# Reshaping a nanobody's grip: a walk through single and paired swaps

Our target is a pyridoxamine 5'-phosphate oxidase N-terminal domain-containing protein from the Terrabacteria group.

Target sequence: MPGLSDVQRGPSFHGFLAERHLATLTLVRSDGRPHVTPVGFTWSDDEECARVITWSGSVKARMLAAGPLEAAICQVDGGRWLTIEGNAEVSGDPAACRSAVEAYAVRYRPPKDRGPDRRVITVTAARLLGSTGLLYGS

Starting nanobody: QVQLVESGGGLVQSGDSLRLSCTASGRTFNIVIMGWYRQAPGKRRELVADIQTSGRTYYADSVKGRFTISRDNTKDTVYLQMNSLKPEDTAVYYCNALYGYELKKYWGKGTQVTVSS

Here is the predicted structure of the unmutated complex.
């Protein structure tokens, strides 16, 4: 499996992550069973992480309130696909939430105002998988 | 950087058509979405239509069937054909480009479209 240092993350990679697509977020429960939901997300290349906005009442946020979990985000569009594997954590920090909401609004649309119930899930990438053109193309 | 130059706005009558165009210049190689937003006085800026490099399009419900967005990737130019214009379409129309790296949006200066009854 290619690690982050083995991929190019060029224009095709960044373009795919800026295109408006939904993805799946998989969280691995403490008993090993997956929890899978559709999400929007945004990629931060400098921080090598994906961010998912949600709210305190969601199952994904409640699962992560108990501690970090192994996670994967998979985005597919026809034959093009990308999976970000890593560790997920949740935060309600106002600055982190505001930053994630702003990024989400750029890629997608302004999200609902959740006030203090806003949460951000950060998946810190350990591995990237995907179609060859996205990982090794220009 | 990236600069966006709009053209094609003006004053027209209800039922008329207009065609807006917008050309991007500068470091354009990583522009993945181009489109049009509009802002009427006292209202928030709203997305009207956009088009991805792949040709995939989006239209706001208020303009579906009347507006058509198209893109010439060789010229980094986006077009908005606006048919059956209504007074409600009166707004400043802004060209927008989304740069893939760091999700950075660039904006044009806007072009006024005024539809009289």
């Amino acid at each position: 499996m290619p690690g982050l240092s083995d991929v190019q993350r060029g224009p095709s990679f960044h373009g795919f992550l800026a295109e408006r697509h939904l993805a799946t977020l998989t969280l691995v429960r403490s008993d090993g069973r997956p929890h899978v939901t559709p999400v929007g997300f945004t990629w931060s290349d400098d921080e090598e992480c994906a961010r998912v906005i949600t709210w305190s009442g969601s199952v994904k946020a409640r699962m992560l309130a108990a501690g970090p979990l192994e996670a994967a985000i998979c985005q597919v569009d026809g034959g093009r696909w990308l999976t970000i594997e890593g560790n997920a954590e949740v935060s309600g920090d106002p600055a982190a939430c505001r930053s994630a909401v702003e990024a989400y609004a750029v890629r997608y649309r302004p999200p609902k105002d959740r006030g203090p119930d806003r949460r951000v899930i950060t998946v810190t990438a350990a591995r990237l998988l995907g179609s060859t053109g996205l990982l090794y193309g220009s | 950087q990236v600069q966006l130059v709009e053209s094609g706005g003006g004053l027209v009558q209800s039922g008329d058509s207009l065609r807006l165009s917008c050309t991007a210049s500068g470091r354009t190689f990583n522009i993945v979405i181009m489109g049009w937003y509009r802002q009427a006085p006292g209202k928030r800026r709203e997305l009207v239509a956009d088009i991805q490099t792949s040709g995939r399009t989006y239209y706001a419900d208020s303009v579906k069937g009347r507006f058509t967005i198209s893109r010439d990737n060789t010229k980094d130019t986006v077009y908005l054909q606006m048919n059956s214009l209504k007074p409600e379409d009166t707004a400043v129309y802004y060209c927008n480009a989304l740069y893939g790296y760091e999700l950075k949006k660039y904006w044009g200066k806007g072009t006024q479209v005024t539809v009289s009854s």

Every structure and every outcome here is computed from models of the interface, and none has been measured at the bench.

## I33W with K105L

The first mutant makes two swaps: I33W in CDR1, the first binding loop, and K105L near the end of CDR3, the third. It ranks far lower than the starting design, so the start remains our working design.

Originally, the binder's I33 only grazes the target's A18 and R20, while its K105 lies against the target's V106. With both swaps in place, the model settles on no reliable arrangement, so there are no new contacts to interpret. Tryptophan is much bulkier than isoleucine, which may be a problem here, but the pair can't tell us which swap does the harm.

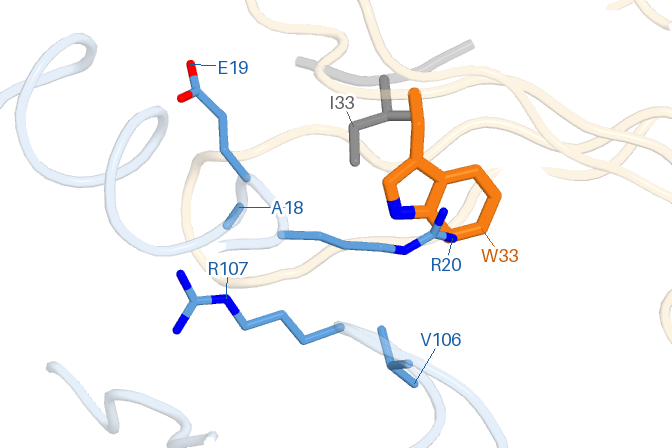
I33W in close-up, with the old side chain in gray, the new one in orange and the target's A18, E19, R20, V106 and R107 in blue. The close-ups each come from a single predicted structure, whose polar contacts are dashed; a bond that most other predictions lack is treated as absent in the text.

## I33R

Same position, different chemistry: I33R on its own. This mutant comes out ahead in the prediction and becomes the working design.

The old isoleucine has only those grazing contacts. The new R33 forms hydrogen bonds to the backbone of the target's V106 and R107, and lies along the target's R20. That last contact puts two positive charges close together, normally a cost. The likely inference is that the hydrogen bonds, which isoleucine's side chain cannot make, outweigh it. Elsewhere, the binder's E102 gains hydrogen bonds to the backbone of the target's D45 and D46, while V32 lets go of A18.

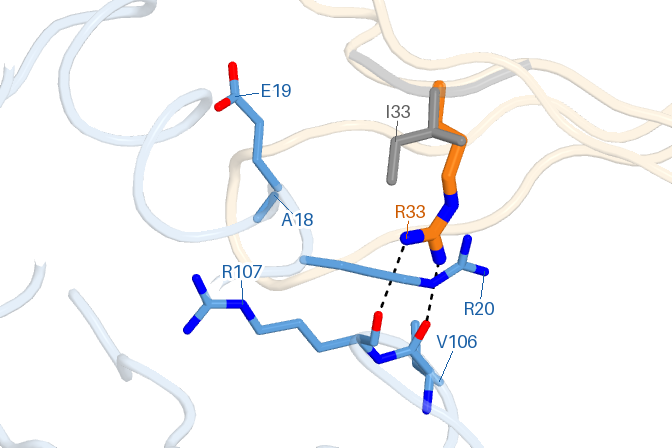
I33R beside the target's A18, E19, R20, V106 and R107.

## F29S with L103Y

Now a swap in each of two loops: F29S in CDR1 and L103Y in the middle of CDR3. Predicted binding is stronger, and both swaps are carried forward.

At 29, the binder loses a contact: phenylalanine rests on the target's P11, and serine touches nothing steadily. At 103, it gains. Leucine already packs against the target's A18, T42 and R107; tyrosine keeps all three, adds V106, and hydrogen-bonds to the backbone of L17 and W43. Tyrosine suits a site like this because it offers both a greasy ring and a polar group. The contacts point towards 103 as the source of the gain, but the two swaps are not separated here.

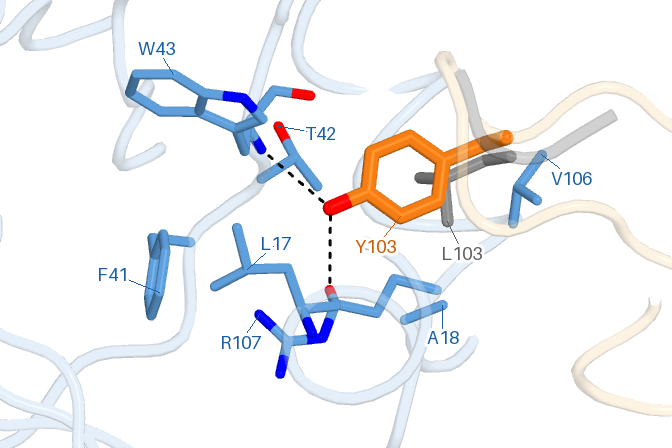
L103Y beside the target's L17, A18, F41, T42, W43, V106 and R107.

## Y58W with L98F

This mutant trades one aromatic for another in CDR2, Y58W, and enlarges a greasy residue in CDR3, L98F. The calculation strongly disfavors it, and the working design stands.

Before the swaps, the binder's Y58 packs on the target's R109 and its L98 on the target's V106. Afterwards the model offers no dependable pose. Both new side chains are larger than the old ones, so crowding is a fair guess, though we can't say at which position.

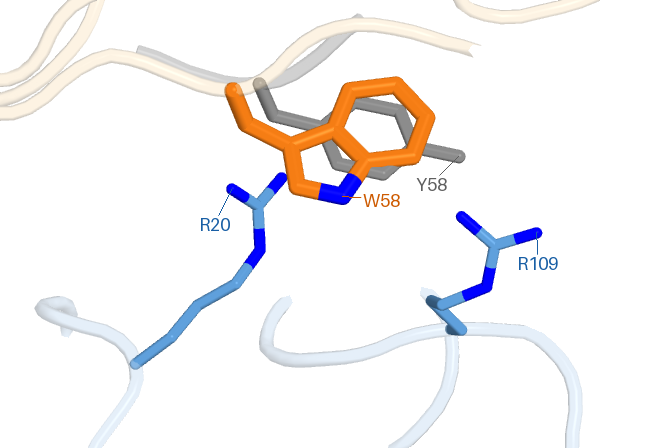
Y58W beside the target's R20 and R109.

## L98K with Y101R

Here two CDR3 residues become positively charged: L98K and Y101R. Predicted binding is far weaker, and neither swap is kept.

In the working design, L98 sits against the target's V106, while Y101 packs on H14 and D45 and hydrogen-bonds to D46. An arginine near those two acids sounds attractive on paper. Yet the mutant has no trustworthy pose, so that idea goes untested. One plausible cost is placing lysine's charge where leucine met a greasy valine.

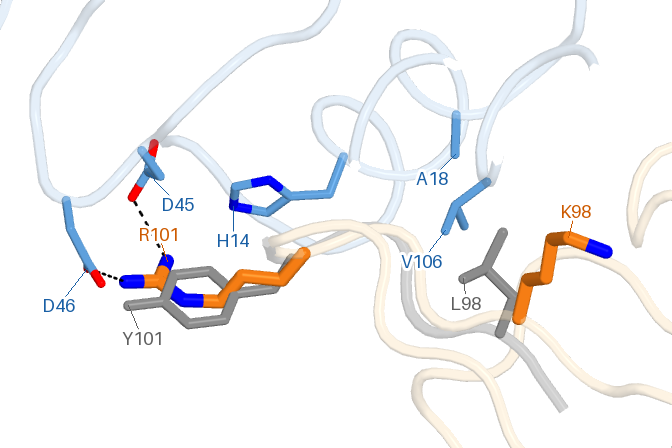
Y101R and L98K beside the target's H14, A18, D45, D46 and V106.

## S29E with Y103F

Next, S29E in CDR1 comes with Y103F in CDR3, a swap that removes little more than tyrosine's hydroxyl. The mutant comes out behind in the prediction, though not drastically, and we leave the working design alone.

Neither serine nor glutamate at 29 has a steady contact with the target. At 103, phenylalanine still packs on the target's A18, V106 and R107, and picks up A103, but it loses T42 and both backbone hydrogen bonds. Without a hydroxyl, it cannot make them. The binder's Y101 also gives up D45 and D46. The lost hydrogen bonds probably matter, with the caveat that S29E is present too.

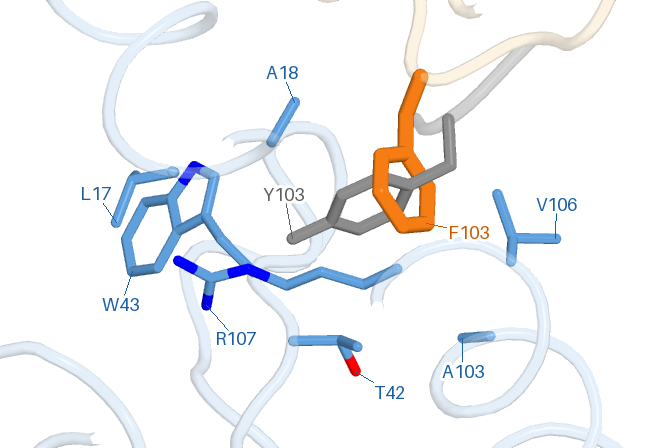
Y103F beside the target's L17, A18, T42, W43, A103, V106 and R107.

## Y103D

Position 103 again, this time alone, with an acid: Y103D. It ranks far lower, and tyrosine stays.

Aspartate is small and negatively charged, and it has no ring to cover the target's A18, T42 and V106. The model finds no convincing pose for this mutant. Loss of the aromatic surface is a reasonable explanation.

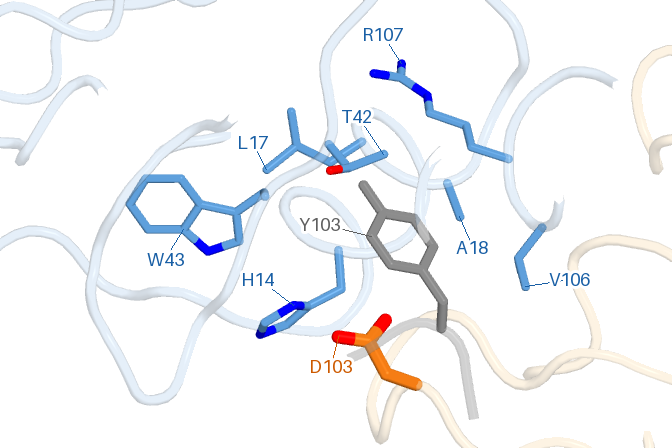
Y103D beside the target's H14, L17, A18, T42, W43, V106 and R107.

## Y103G

What if the side chain goes altogether? Y103G is predicted to impair binding severely, so the working design is unchanged.

Glycine can offer neither the packing nor the side-chain hydrogen bonds that tyrosine supplies, and once more no reliable pose emerges. The inference is simple: this position needs a side chain.

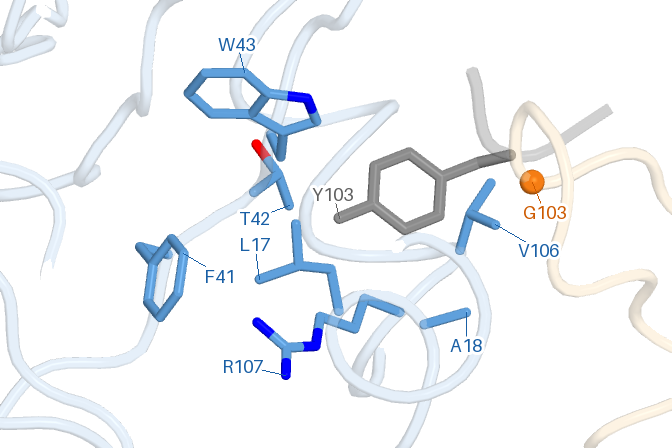
Y103G beside the target's L17, A18, F41, T42, W43, V106 and R107.

## R33W with L98W

Two tryptophans arrive together, R33W in CDR1 and L98W in CDR3. The mutant falls far behind in the prediction, and the working design keeps R33 and L98.

R33 brings its hydrogen bonds to the backbone of the target's V106 and R107, and L98 its packing on V106. The model cannot place the double mutant with any confidence. Tryptophan could not replace all of arginine's hydrogen bonds, and it is far larger than leucine, so either swap could be to blame.

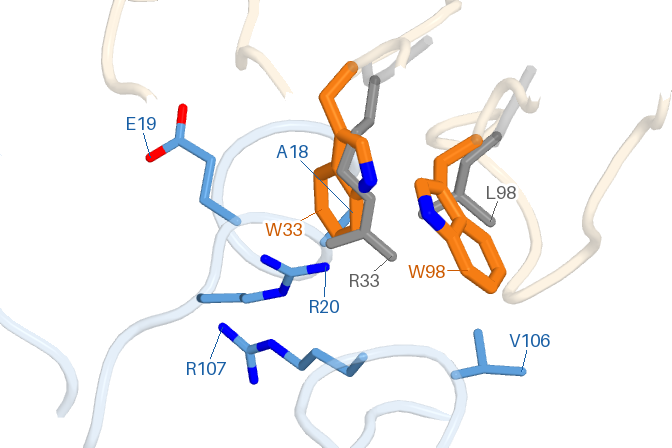
R33W and L98W beside the target's A18, E19, R20, V106 and R107.

## S29N with R33V

Both swaps now fall in CDR1: S29N and R33V. Predicted binding is much weaker, and neither goes forward.

N29 merely brushes the target's P11. V33 has no steady contact at all, so the packing on R20 and the hydrogen bonds to V106 and R107 disappear. The binder's V32 regains A18, evidently too little to compensate. Losing arginine's polar reach is the likelier cause, although the swaps were made together.

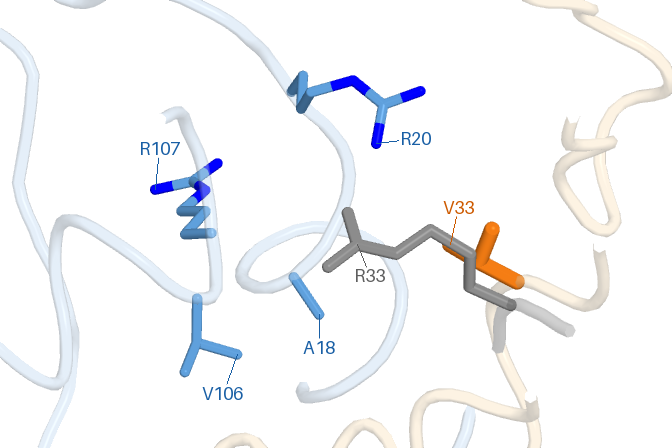
R33V beside the target's A18, R20, V106 and R107.

## S54T

A small swap in CDR2: S54T, which adds a single methyl group. It is favored by the calculation and joins the working design.

S54 has no steady partner. T54 packs on the target's E19. The extra methyl probably supplies just enough surface to make that contact.

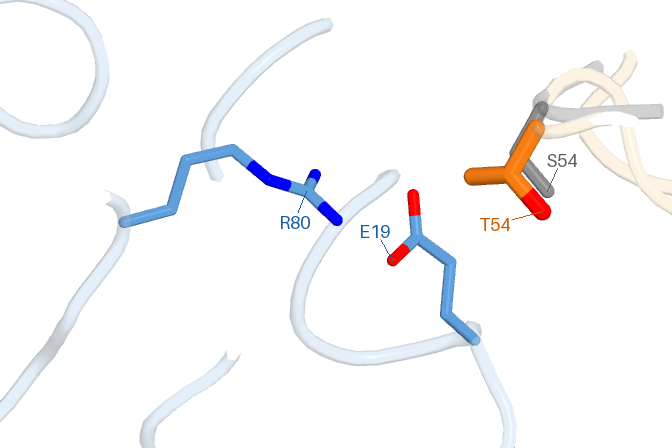
S54T beside the target's E19 and R80.

## L98F

L98F returns, this time without a companion. It ranks far lower, and leucine stays.

The contacts don't explain this. F98 packs more firmly than leucine on the target's A18 and V106, and the binder's Y103 even gains W43. A larger ring may carry a cost that a contact list doesn't show, but that is conjecture. What we do learn is that this swap is harmful by itself in the prediction, which leaves the earlier Y58W unjudged.

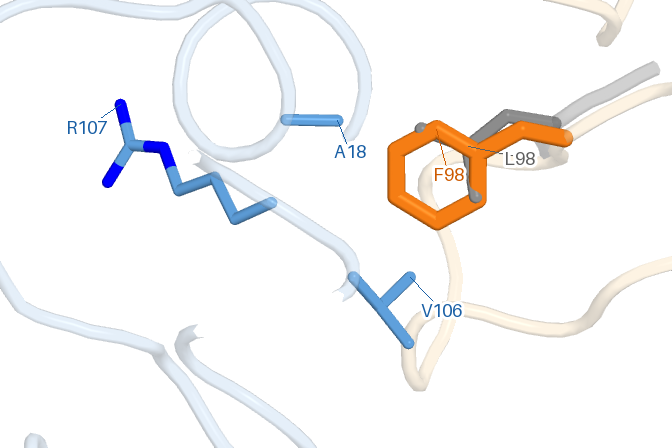
L98F beside the target's A18, V106 and R107.

## G100S

Still in CDR3, G100S gives a bare glycine a small polar side chain. The mutant is predicted to bind less well, and the working design remains as it was.

G100 lightly touches the target's H14, G15 and A18. S100 packs on H14, and the binder's Y58 gains a hydrogen bond to R109. On contacts alone, that looks like progress, so they don't account for the result. Glycine's unusual flexibility may be what the loop loses.

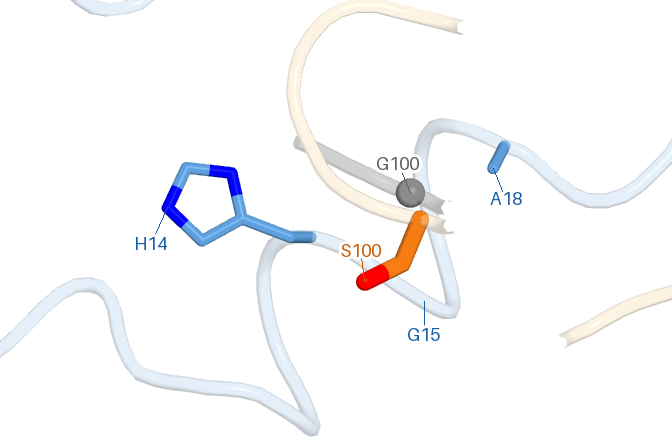
G100S beside the target's H14, G15 and A18.

## Y103N

Back to 103 with a polar but uncharged residue: Y103N. The prediction puts it far behind, and tyrosine holds its place.

N103 keeps only V106. The contacts with the target's A18, T42 and R107 go, as do the hydrogen bonds to L17 and W43, and the binder's Q52 drops E19. Asparagine is polar, but it seems too small and lacks the ring.

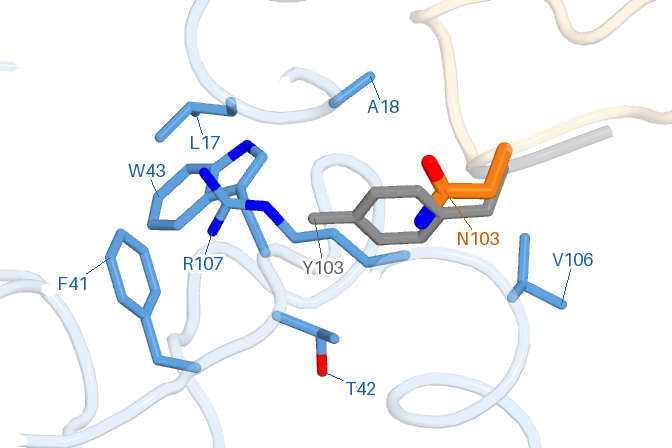
Y103N beside the target's L17, A18, F41, T42, W43, V106 and R107.

## N30M with Y101L

This mutant adds greasy side chains in two loops, N30M in CDR1 and Y101L in CDR3. Predicted binding drops sharply, and both swaps are set aside.

M30 does gain packing on the target's P11 and H14. L101 still packs on H14 and D45, but leucine cannot hydrogen-bond through its side chain, so the link to D46 is gone. The binder's Y58 also loses R109. The missing hydrogen bond may contribute; the pairing prevents a firmer statement.

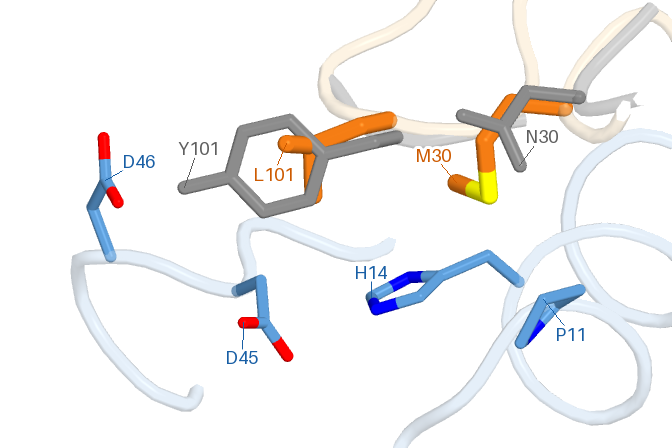
Y101L and N30M beside the target's P11, H14, D45 and D46.

## R56N with Y58M

Two CDR2 swaps: R56N removes a positive charge, and Y58M replaces an aromatic ring with a flexible chain. The pair is predicted to improve binding, and the working design takes on both.

R56 only skims the target's R20, and N56 touches nothing steadily. M58 keeps tyrosine's packing on R109 and adds R20. The binder's R33 also gains a hydrogen bond to the backbone of A18. Moving a positive charge away from R20 could help, as could methionine's added packing; the two can't be ranked.

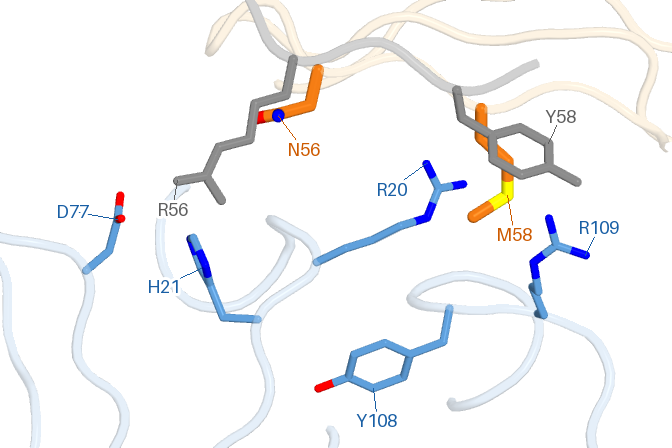
Y58M and R56N beside the target's R20, H21, D77, Y108 and R109.

## Y59F with Y103K

Y59F in CDR2 is joined by Y103K in CDR3. The mutant ranks far lower, and we keep both tyrosines.

Residue 59 has no steady target contact before or after. K103 only skims the target's H14, L17, W43 and V106, and tyrosine's hydrogen bonds vanish. The binder's Y101 also loses D45 and D46. Lysine is long, but it has no aromatic face, and its charge suits this largely greasy patch poorly.

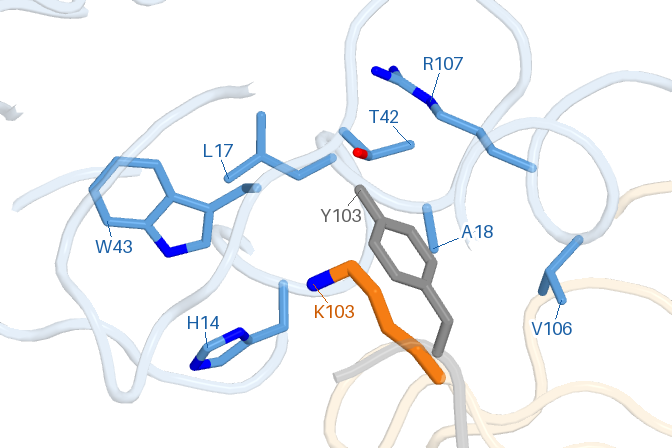
Y103K beside the target's H14, L17, A18, T42, W43, V106 and R107.

## D50G with Y103V

Finally, D50G in CDR2 and Y103V in CDR3. Predicted binding is far weaker, and the working design stands.

D50 loses its salt bridge with the target's R20, because glycine has no charge to offer. V103 ends up against the target's E102 and A103, as the whole binder adopts a different pose. Either loss could contribute to that shift.

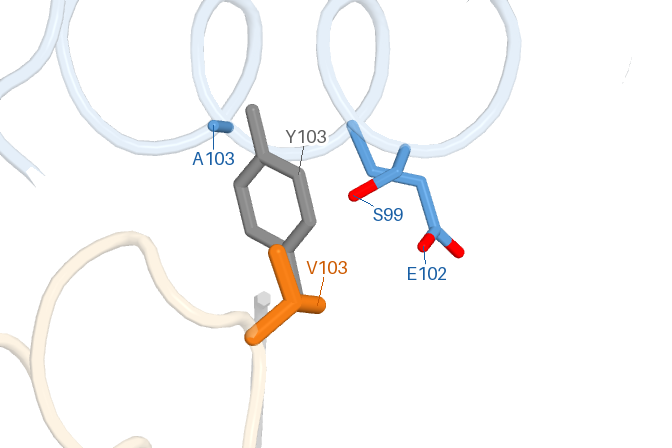
Y103V, with the old binder laid onto the new pose, beside the target's S99, E102 and A103.

## Where the design ends up

The best design is therefore the one that carries F29S, I33R, S54T, R56N, Y58M and L103Y. It ranks far above the start in the prediction.

Final nanobody: QVQLVESGGGLVQSGDSLRLSCTASGRTSNIVRMGWYRQAPGKRRELVADIQTTGNTMYADSVKGRFTISRDNTKDTVYLQMNSLKPEDTAVYYCNALYGYEYKKYWGKGTQVTVSS

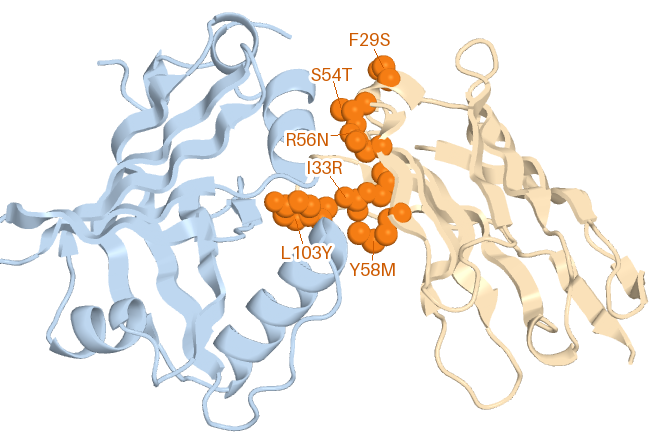
The whole final complex, with the target in pale blue, the binder in pale orange and the side chains that differ from the start as orange spheres.

## What this target wants from a binder

The predictions favor a tyrosine at 103 above all. It covers the target's A18, T42, V106 and R107 while hydrogen-bonding to the backbone of L17 and W43. Acid, glycine and asparagine each fare far worse there on their own. Phenylalanine, lysine and valine also fall behind, though always with a second swap present.

At 33, they favor a long side chain that can hydrogen-bond to the target's backbone. Arginine beats isoleucine in a clean comparison, despite sitting near R20. Tryptophan and valine do badly, but only in pairs.

At 98, keep leucine. Phenylalanine alone is strongly disfavored, so more contact is not always better. At 100, glycine is preferred to serine.

In CDR2, threonine at 54 is a clean gain against E19. Asparagine at 56 and methionine at 58 help as a pair, with their shares unknown. D50 pairs its negative charge with R20, and the one mutant lacking it does poorly, though Y103 changes there too.

Y101 is worth keeping for H14, D45 and D46, with the caution that its replacements were never tried alone. Position 29 makes no steady contact in the final design, and its own effect remains open.

What should you avoid? The predictions warn against small or charged residues at 103, extra bulk at 98, and giving up the hydrogen bonds that R33 and Y103 make to the target's backbone.